Variants of a nanobody against the F-box protein At1g11810

Our target was the F-box protein At1g11810 from Arabidopsis thaliana, or possibly one domain of it: MTTTMSTLPVVLVDEILARVPITSLRSLRSTCKKWEASSKTNLVGGKATARKSSHVGFILIGDKICSMKLDLNGGDDFVDTSVNQVSAFDGFAISQLFHCDGLLFCISNNHYSNYTLMVCNMYLGETRLIQNRSLFESYQNFCSYAFGYDSSKNRNHKILRNNSVSGGYEIYSLKSDSWKDLNVDLEKSIHLWRLGSVSLKGNAYFRVIKVIEEGVWEYNLLCFDFTRESFGKLLSLPFESLGDEGEGIMVISCVRDDHLAVLYQRDTLGIWISTEIEPNKVSWREFLQVDLATLDGFPDVFIAGRFIVDEEKQVVVVFGQETELDLNHGNAFIFGRDGYFTSFTVGDAPPEDFTSYVPSLVSLQIDKTGKRKARDD

The starting nanobody, numbered sequentially rather than by an antibody scheme, was: ELQLVESGGGLVQAGGSLTVSCAASGFTFSSYAMGWSRQAPGKERELVAGITSGGSTYYRDTVKGRFTISRDNAKNTLYLQMNSLKPEDTAMYYCARSYEIYGEVHTAFDYWGQGTQVTVSG

A model of the two together, with the target as the first chain:
Amino acid sequence: MTTTMSTLPVVLVDEILARVPITSLRSLRSTCKKWEASSKTNLVGGKATARKSSHVGFILIGDKICSMKLDLNGGDDFVDTSVNQVSAFDGFAISQLFHCDGLLFCISNNHYSNYTLMVCNMYLGETRLIQNRSLFESYQNFCSYAFGYDSSKNRNHKILRNNSVSGGYEIYSLKSDSWKDLNVDLEKSIHLWRLGSVSLKGNAYFRVIKVIEEGVWEYNLLCFDFTRESFGKLLSLPFESLGDEGEGIMVISCVRDDHLAVLYQRDTLGIWISTEIEPNKVSWREFLQVDLATLDGFPDVFIAGRFIVDEEKQVVVVFGQETELDLNHGNAFIFGRDGYFTSFTVGDAPPEDFTSYVPSLVSLQIDKTGKRKARDD
Amino acid sequence: ELQLVESGGGLVQAGGSLTVSCAASGFTFSSYAMGWSRQAPGKERELVAGITSGGSTYYRDTVKGRFTISRDNAKNTLYLQMNSLKPEDTAMYYCARSYEIYGEVHTAFDYWGQGTQVTVSG
């Protein structure tokens, strides 16, 4: 069932439109007068062309989806942050959030032990509930998910699901509104992890481990190609993780919607950005290296989570937690060159799953014929 | 040889209590996350509870407040204390282990035991 919601705060419209390519802006103008007014203001060489380091997206804080605007251009020494809970998701406890092509894929664990899968178009105010294949399955606690699209002209959006208890793979197609079983040729030594996928150019990239022998494993990167509906080969990482089992932290994020970034944390926090990224090929460049032990006033325990790379300011914004037991803290940290770091408060719980947002014209309505009851709106 | 052996299942009246345990051998127990899953006849297997190597716990909503997972790393043993049992808790209970990534609460299980039957009469 698809519902229409107005979920995008007006304050974010100008910032979102400033990041959309000019050709996409013309397409968007044809569908919304509110966006048309904002996009005209932002296309002229004034503020839209200013060297502004603004990041706009969605973030999980506790179990709530929040919109977030982060300005790093607020004058000397200012980080200007706006975080607002998205009321359209009131009544849902969101455990995972994925973004692809301006659509959000959300996994909710409501009060009934059942999981709700939903895809949301925040620009159009549409939500589609994804019907599960089993009424009694609580396997979502054991599933890895990915969200992407194929190379077809109209982009068929798809959800990959792996049940790590059964080992089975399934793929859902938005176009057909159906699941199918997927026969996947993946080595038994490779394990996908629940928190490790991001969407980039329609495909999904997973943090995985490859088990070498009992108790010995290393991080790897793996792409699922939604056009071929298969995994590529293991992609090399710019760091060594063998020997760091249980102590090293790897996180992946997108940069500018066309590159991947990887963070690796031990005694040093390293960030690399891909120079090439395809299902079977990757190259890396170093972006930032921070020796955490040398940072005056930095917490003794820090677990890095999702992050944002700002290439103009030469900083990284990392959402993480200072201890596993400090669930009442919602801080983000900004790291820069030469030992620079600072922090700011995001919310009352550890932030998770930040994703940048780009508006989408993709409709989530599945039945527009006269055969079924029409939507009210 | 890697082994997980469950025990302590049985028949119990509704509202009663039961503890199941899992003896682990053949691996460094203290380095792995552990969990309990269950499968009722004609139903799919579901996660019940999990515990990290460091002792952080998580529970399925329907058992939260009634069930307690714990581990004794010195004895290589995993426990599930089940209180206020309901007929719906009737199932085969399986012990499982998982590789642990630092900072993750839920992990992919890679080995299970044979299970122990818990039957709750109502």

Every structure and outcome here reflects a model's prediction of the interface, and none was measured in a laboratory.

The first trial made the edit Y102L in the binder's CDR3, and predicted binding stayed about the same. The tyrosine had rested against the target's I249 and I303, while leucine kept only I249. The binder shifted, and its E104 lost a salt bridge to target R207. An aromatic ring was apparently not essential here, but the start remained the best design so far.

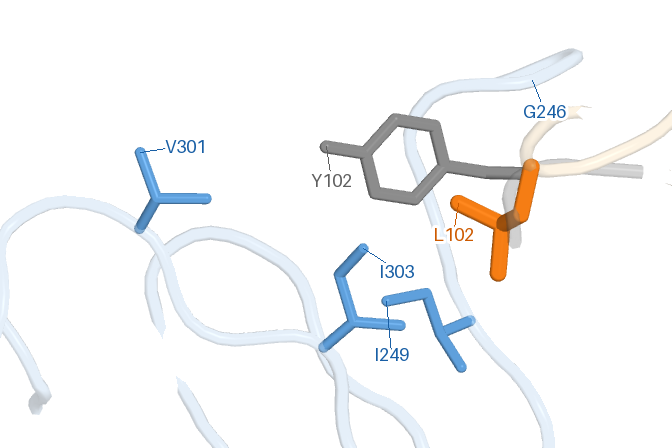
Y102L is shown with the old side chain in gray, the new one in orange, and target residues G246, I249, V301 and I303 in blue. These views use one predicted model apiece and draw its polar contacts as dashes; the description keeps to bonds found in a majority of the models.

Trial 2 tried Y102H at the same position, and this variant was predicted to bind more tightly. Histidine kept both target isoleucines within reach. Further along the loop, binder V105 met target F142, and binder H106 gained a hydrogen bond to target W193 and a backbone pairing with R194. The salt bridge from binder E104 was again lost. Perhaps the smaller, more polar ring let the rest of CDR3 settle better. Y102H was carried forward.

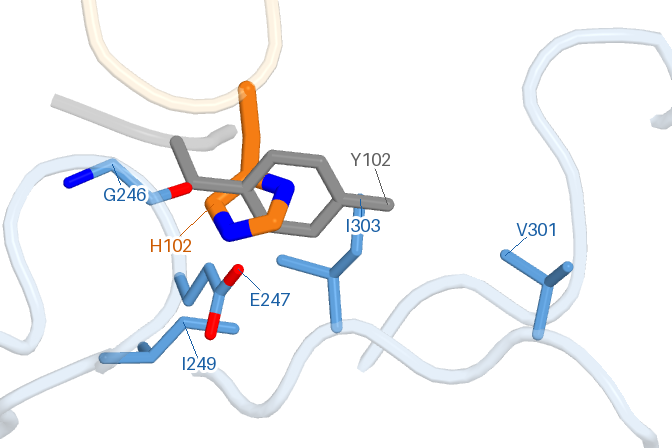
Y102H is shown with target residues G246, E247, I249, V301 and I303.

In trial 3, F27N in CDR1 gave a predicted loss. Phenylalanine had lain against target E214, whereas asparagine found no lasting partner. Binder T28 picked up a hydrogen bond to E214, but binder H106 let go of target W193. The large ring may have supported the arrangement of the loops as well as touching the target. F27 stayed.

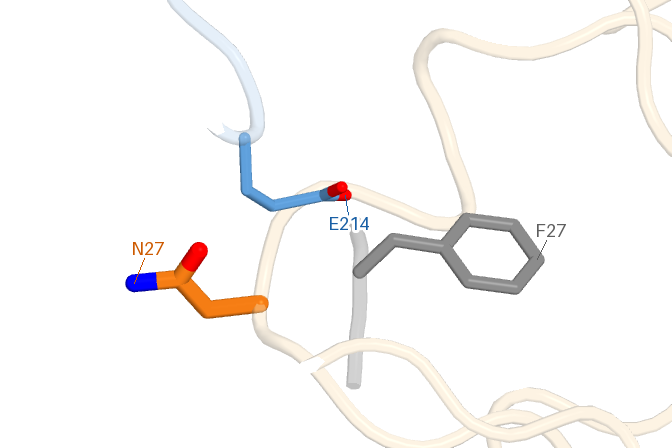
F27N is shown with target residue E214.

Trial 4 returned to CDR3 with H106W, which made little difference to predicted binding. Histidine had packed against and hydrogen-bonded to target W193, with its backbone paired to R194. Tryptophan exchanged all of that for contact with target F142 as the binder moved. New framework contacts, including a hydrogen bond from binder E46 to target Y139, may have offset the losses. The edit was not kept.

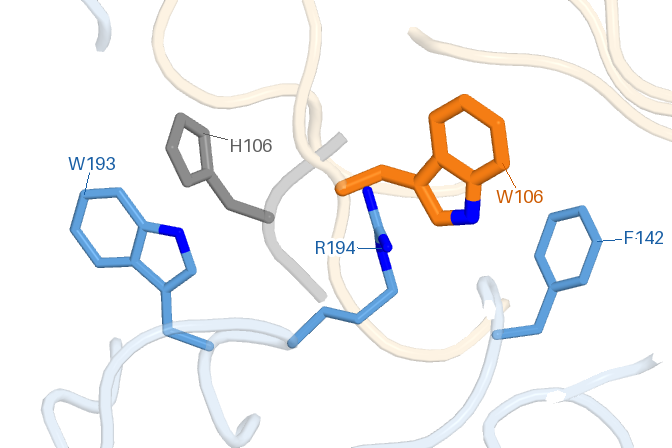
H106W is shown with target residues F142, W193 and R194.

Trial 5, Y32R in CDR1, was predicted to weaken binding greatly. The tyrosine had formed a hydrogen bond to target E214. You might expect arginine to suit a glutamate, but the model could no longer place the binder with any certainty, so there were no reliable new contacts to explain the result. Y32 was retained.

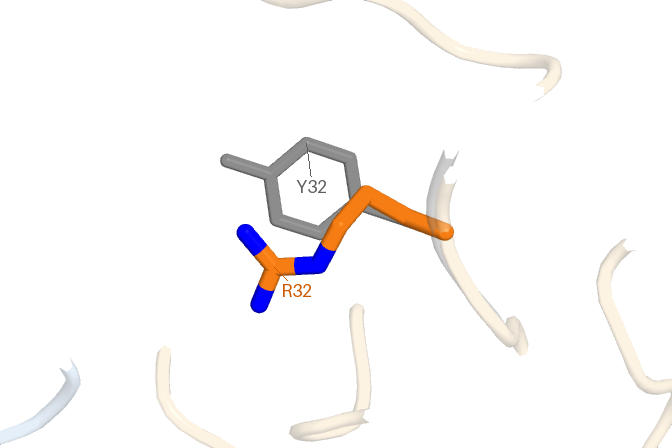
Y32R is shown with the previous binder laid onto the new pose.

In trial 6, H106Y in CDR3 brought a predicted gain. Tyrosine gave up histidine's hydrogen bonds but stayed against target W193, extended its packing to H191, L192 and I209, and hydrogen-bonded to R207. Binder H102 also gained a hydrogen bond to the backbone of target G248. Since tryptophan had offered no advantage, size alone seems an unlikely explanation. A single ring with a polar tip probably matched this partly hydrophobic, partly charged patch. The best design so far now carried Y102H+H106Y.

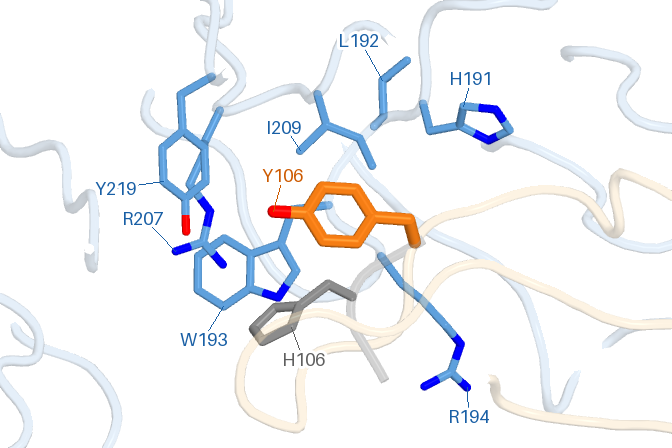
H106Y is shown with target residues including H191, L192, W193, R207 and I209.

Trial 7 moved to CDR2 with Y58V, and the variant was predicted to bind more weakly. Tyrosine had leaned on target F142, and valine touched Y139 and N141 as well. Elsewhere, however, binder H102 lost its contacts with target E247 and G248, and binder D61 left target S113. Touching more neighbors locally may have come at the cost of a poorer fit overall. Y58 stayed.

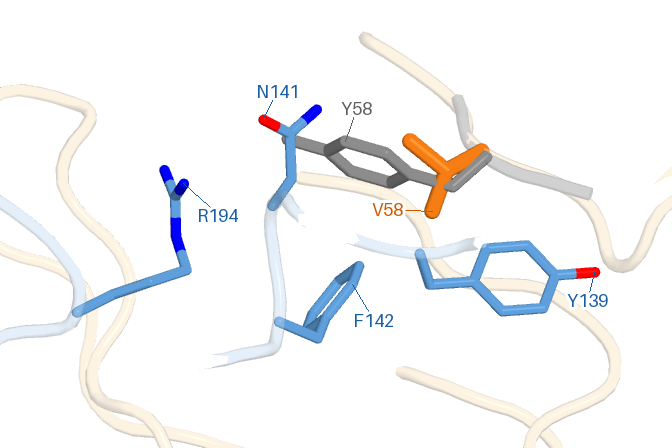
Y58V is shown with target residues Y139, N141, F142 and R194.

Trial 8, A108P in CDR3, was predicted to strengthen binding. Alanine had only grazed target S164 and H191, while proline sat against S164 and G167. Binder Y99 regained contact with target W217, and binder H102 added a hydrogen bond to the backbone of target E247. Proline restricts the backbone, so it may have both filled a small gap and steadied the loop. It joined Y102H+H106Y in the best design so far.

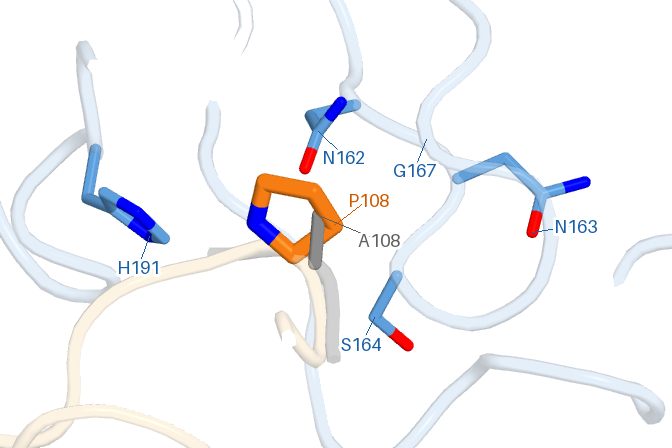
A108P is shown with target residues N162, N163, S164, G167 and H191.

In trial 9, G50T in CDR2 was predicted to be harmless, though no improvement. Glycine had scarcely reached target F142, and threonine made proper contact with it. Meanwhile binder L47 left F142 for target S138, and binder Y99 lost target W217. This looked like an even exchange, and the edit was set aside.

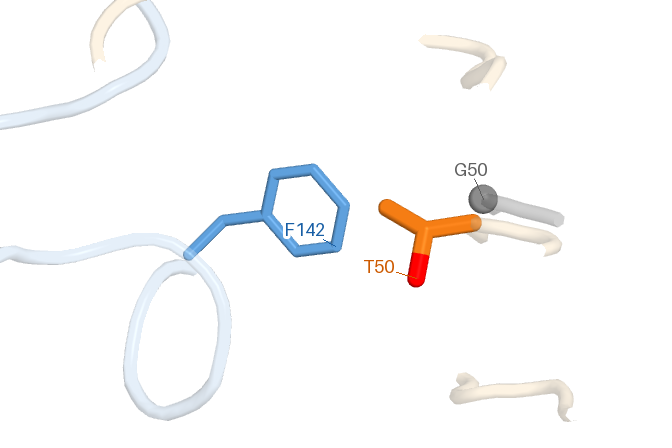
G50T is shown with target residue F142.

Trial 10 made the CDR3 edit D110T, which was predicted to be harmful. Aspartate had rested against target H191, and threonine made no consistent contact. The hydrogen bonds from binder Y32 to target E214 and from binder H102 to target E247 also disappeared. The aspartate may have helped position the loops in a way that a neutral, branched side chain could not. D110 was retained.

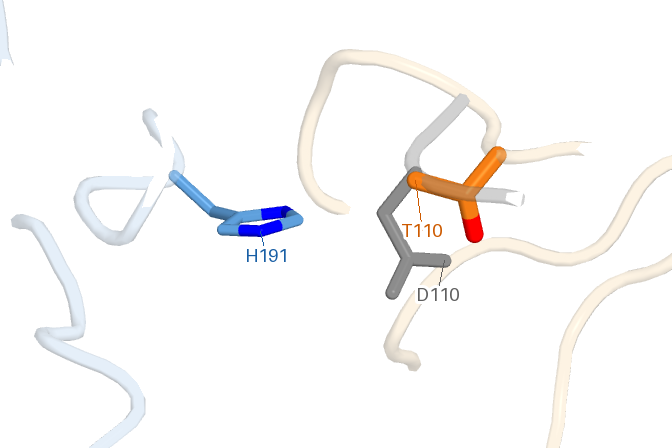
D110T is shown with target residue H191.

Trial 11, Y59Q in CDR2, left predicted binding essentially unchanged. The backbone at this position had hydrogen-bonded to target N141, whereas glutamine had no stable partner. New framework contacts, such as binder L47 with target Y139 and binder R60 with target S138, may have compensated. The best design so far stayed as it was.

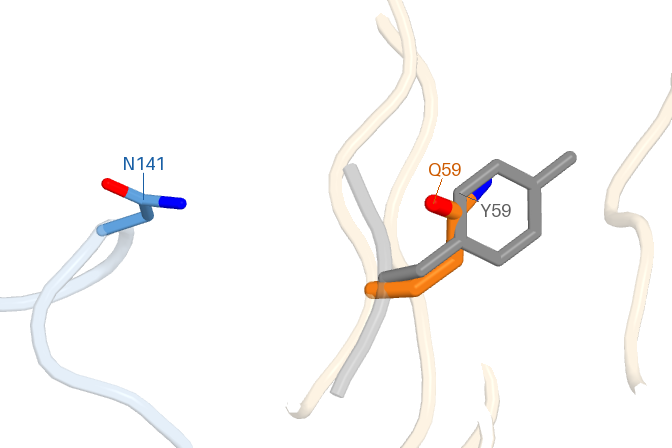
Y59Q is shown with target residue N141.

In trial 12, G50S in CDR2 gave a slight predicted gain. Like threonine, serine turned a glancing approach to target F142 into real packing. Unlike threonine, it left binder L47 on F142 and binder Y99 on target W217, although binder H102 lost its hydrogen bond to the backbone of target E247. The site seemed to take a small side chain with less disturbance than a branched one. G50S was carried forward.

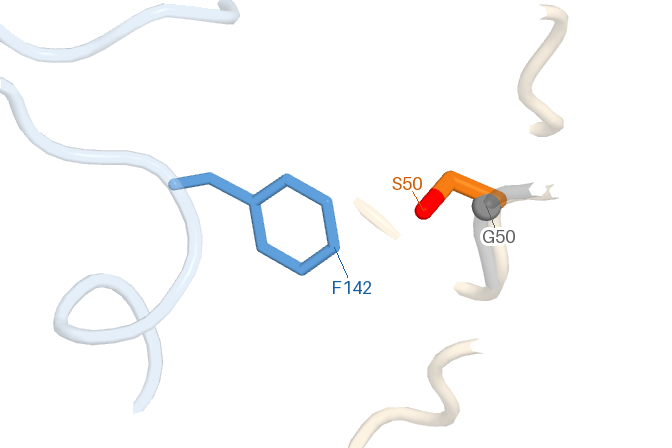
G50S is shown with target residue F142.

Trial 13 made the edit T107V in CDR3, and the variant was predicted to bind about equally well. Threonine had hydrogen-bonded to target N162, touched S164 and R194, and paired its backbone with L192. Valine, similar in shape but lacking the hydroxyl, lost the N162 bond, kept the rest, and added packing against target F142, S144 and L192. The extra packing plausibly balanced the missing bond. T107 stayed.

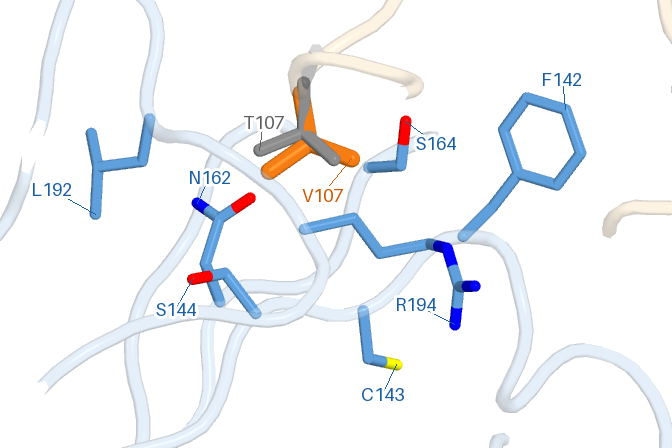
T107V is shown with target residues including F142, S144, N162, S164, L192 and R194.

In trial 14, E104F in CDR3 produced a large predicted loss. In the best design so far, the glutamate lay against target W193 and once more formed its salt bridge with R207. Phenylalanine instead met target I303, Q321, E322 and T323. The binder shifted, its Y99 lost target I209, and its H102 lost a hydrogen bond to the backbone of target G246. Earlier variants had shed the salt bridge without a predicted penalty, so the likelier cause was a bulky hydrophobic ring drawing the loop out of place. The edit was dropped.

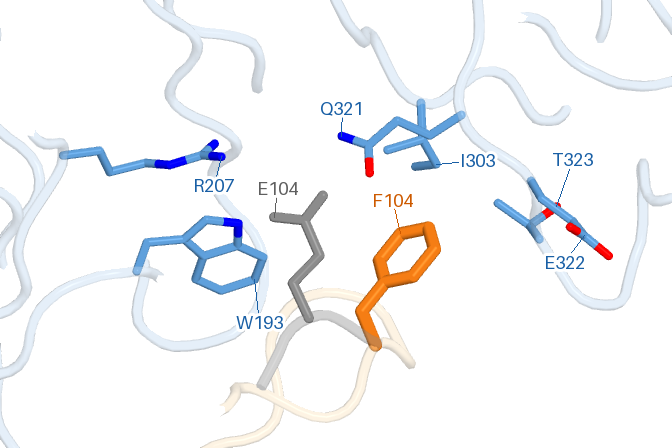
E104F is shown with target residues W193, R207, I303, Q321, E322 and T323.

The best design overall therefore carried G50S+Y102H+H106Y+A108P and was predicted to bind far more tightly than the start, with a confidently modelled interface. Its sequence was: ELQLVESGGGLVQAGGSLTVSCAASGFTFSSYAMGWSRQAPGKERELVASITSGGSTYYRDTVKGRFTISRDNAKNTLYLQMNSLKPEDTAMYYCARSYEIHGEVYTPFDYWGQGTQVTVSG

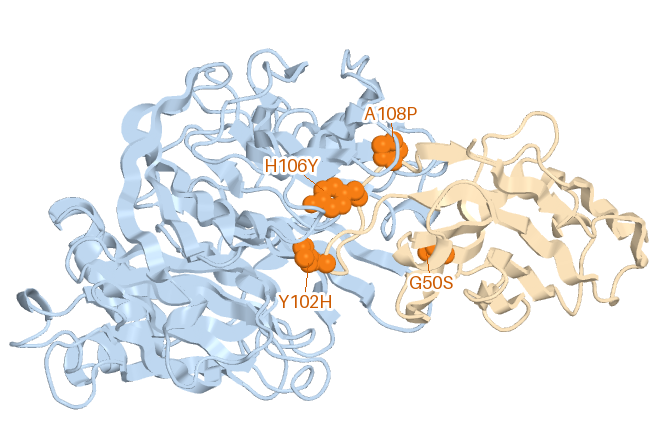
The whole final complex is shown with the target in pale blue, the binder in pale orange, and the side chains that differ from the start as orange spheres.

So what did this target want from a binder? The predictions favored a CDR3 that lay closely along it, with the backbones of binder V105, T107 and F109 paired to target R194, L192 and S164. Within that loop they preferred tyrosine at 106 for the target's patch around W193 and R207, histidine at 102 beside the target's G246 to I249, and proline at 108. Either threonine or valine served at 107, while binder Y99 and I101 covered the target's hydrophobic I209 and W217.

Around that core, the favored design held target E214 with binder Y32 and R97, and target V165 with framework residues R45, L47 and W112. Against target F142, the predictions preferred tyrosine over valine at binder position 58 and, slightly, serine at 50. They argued most strongly against arginine at 32 and phenylalanine in place of the glutamate at 104, and also against trading the binder's F27 for asparagine or D110 for threonine. Extra bulk or extra local contact was not enough for a predicted gain when the rest of the interface had to give way.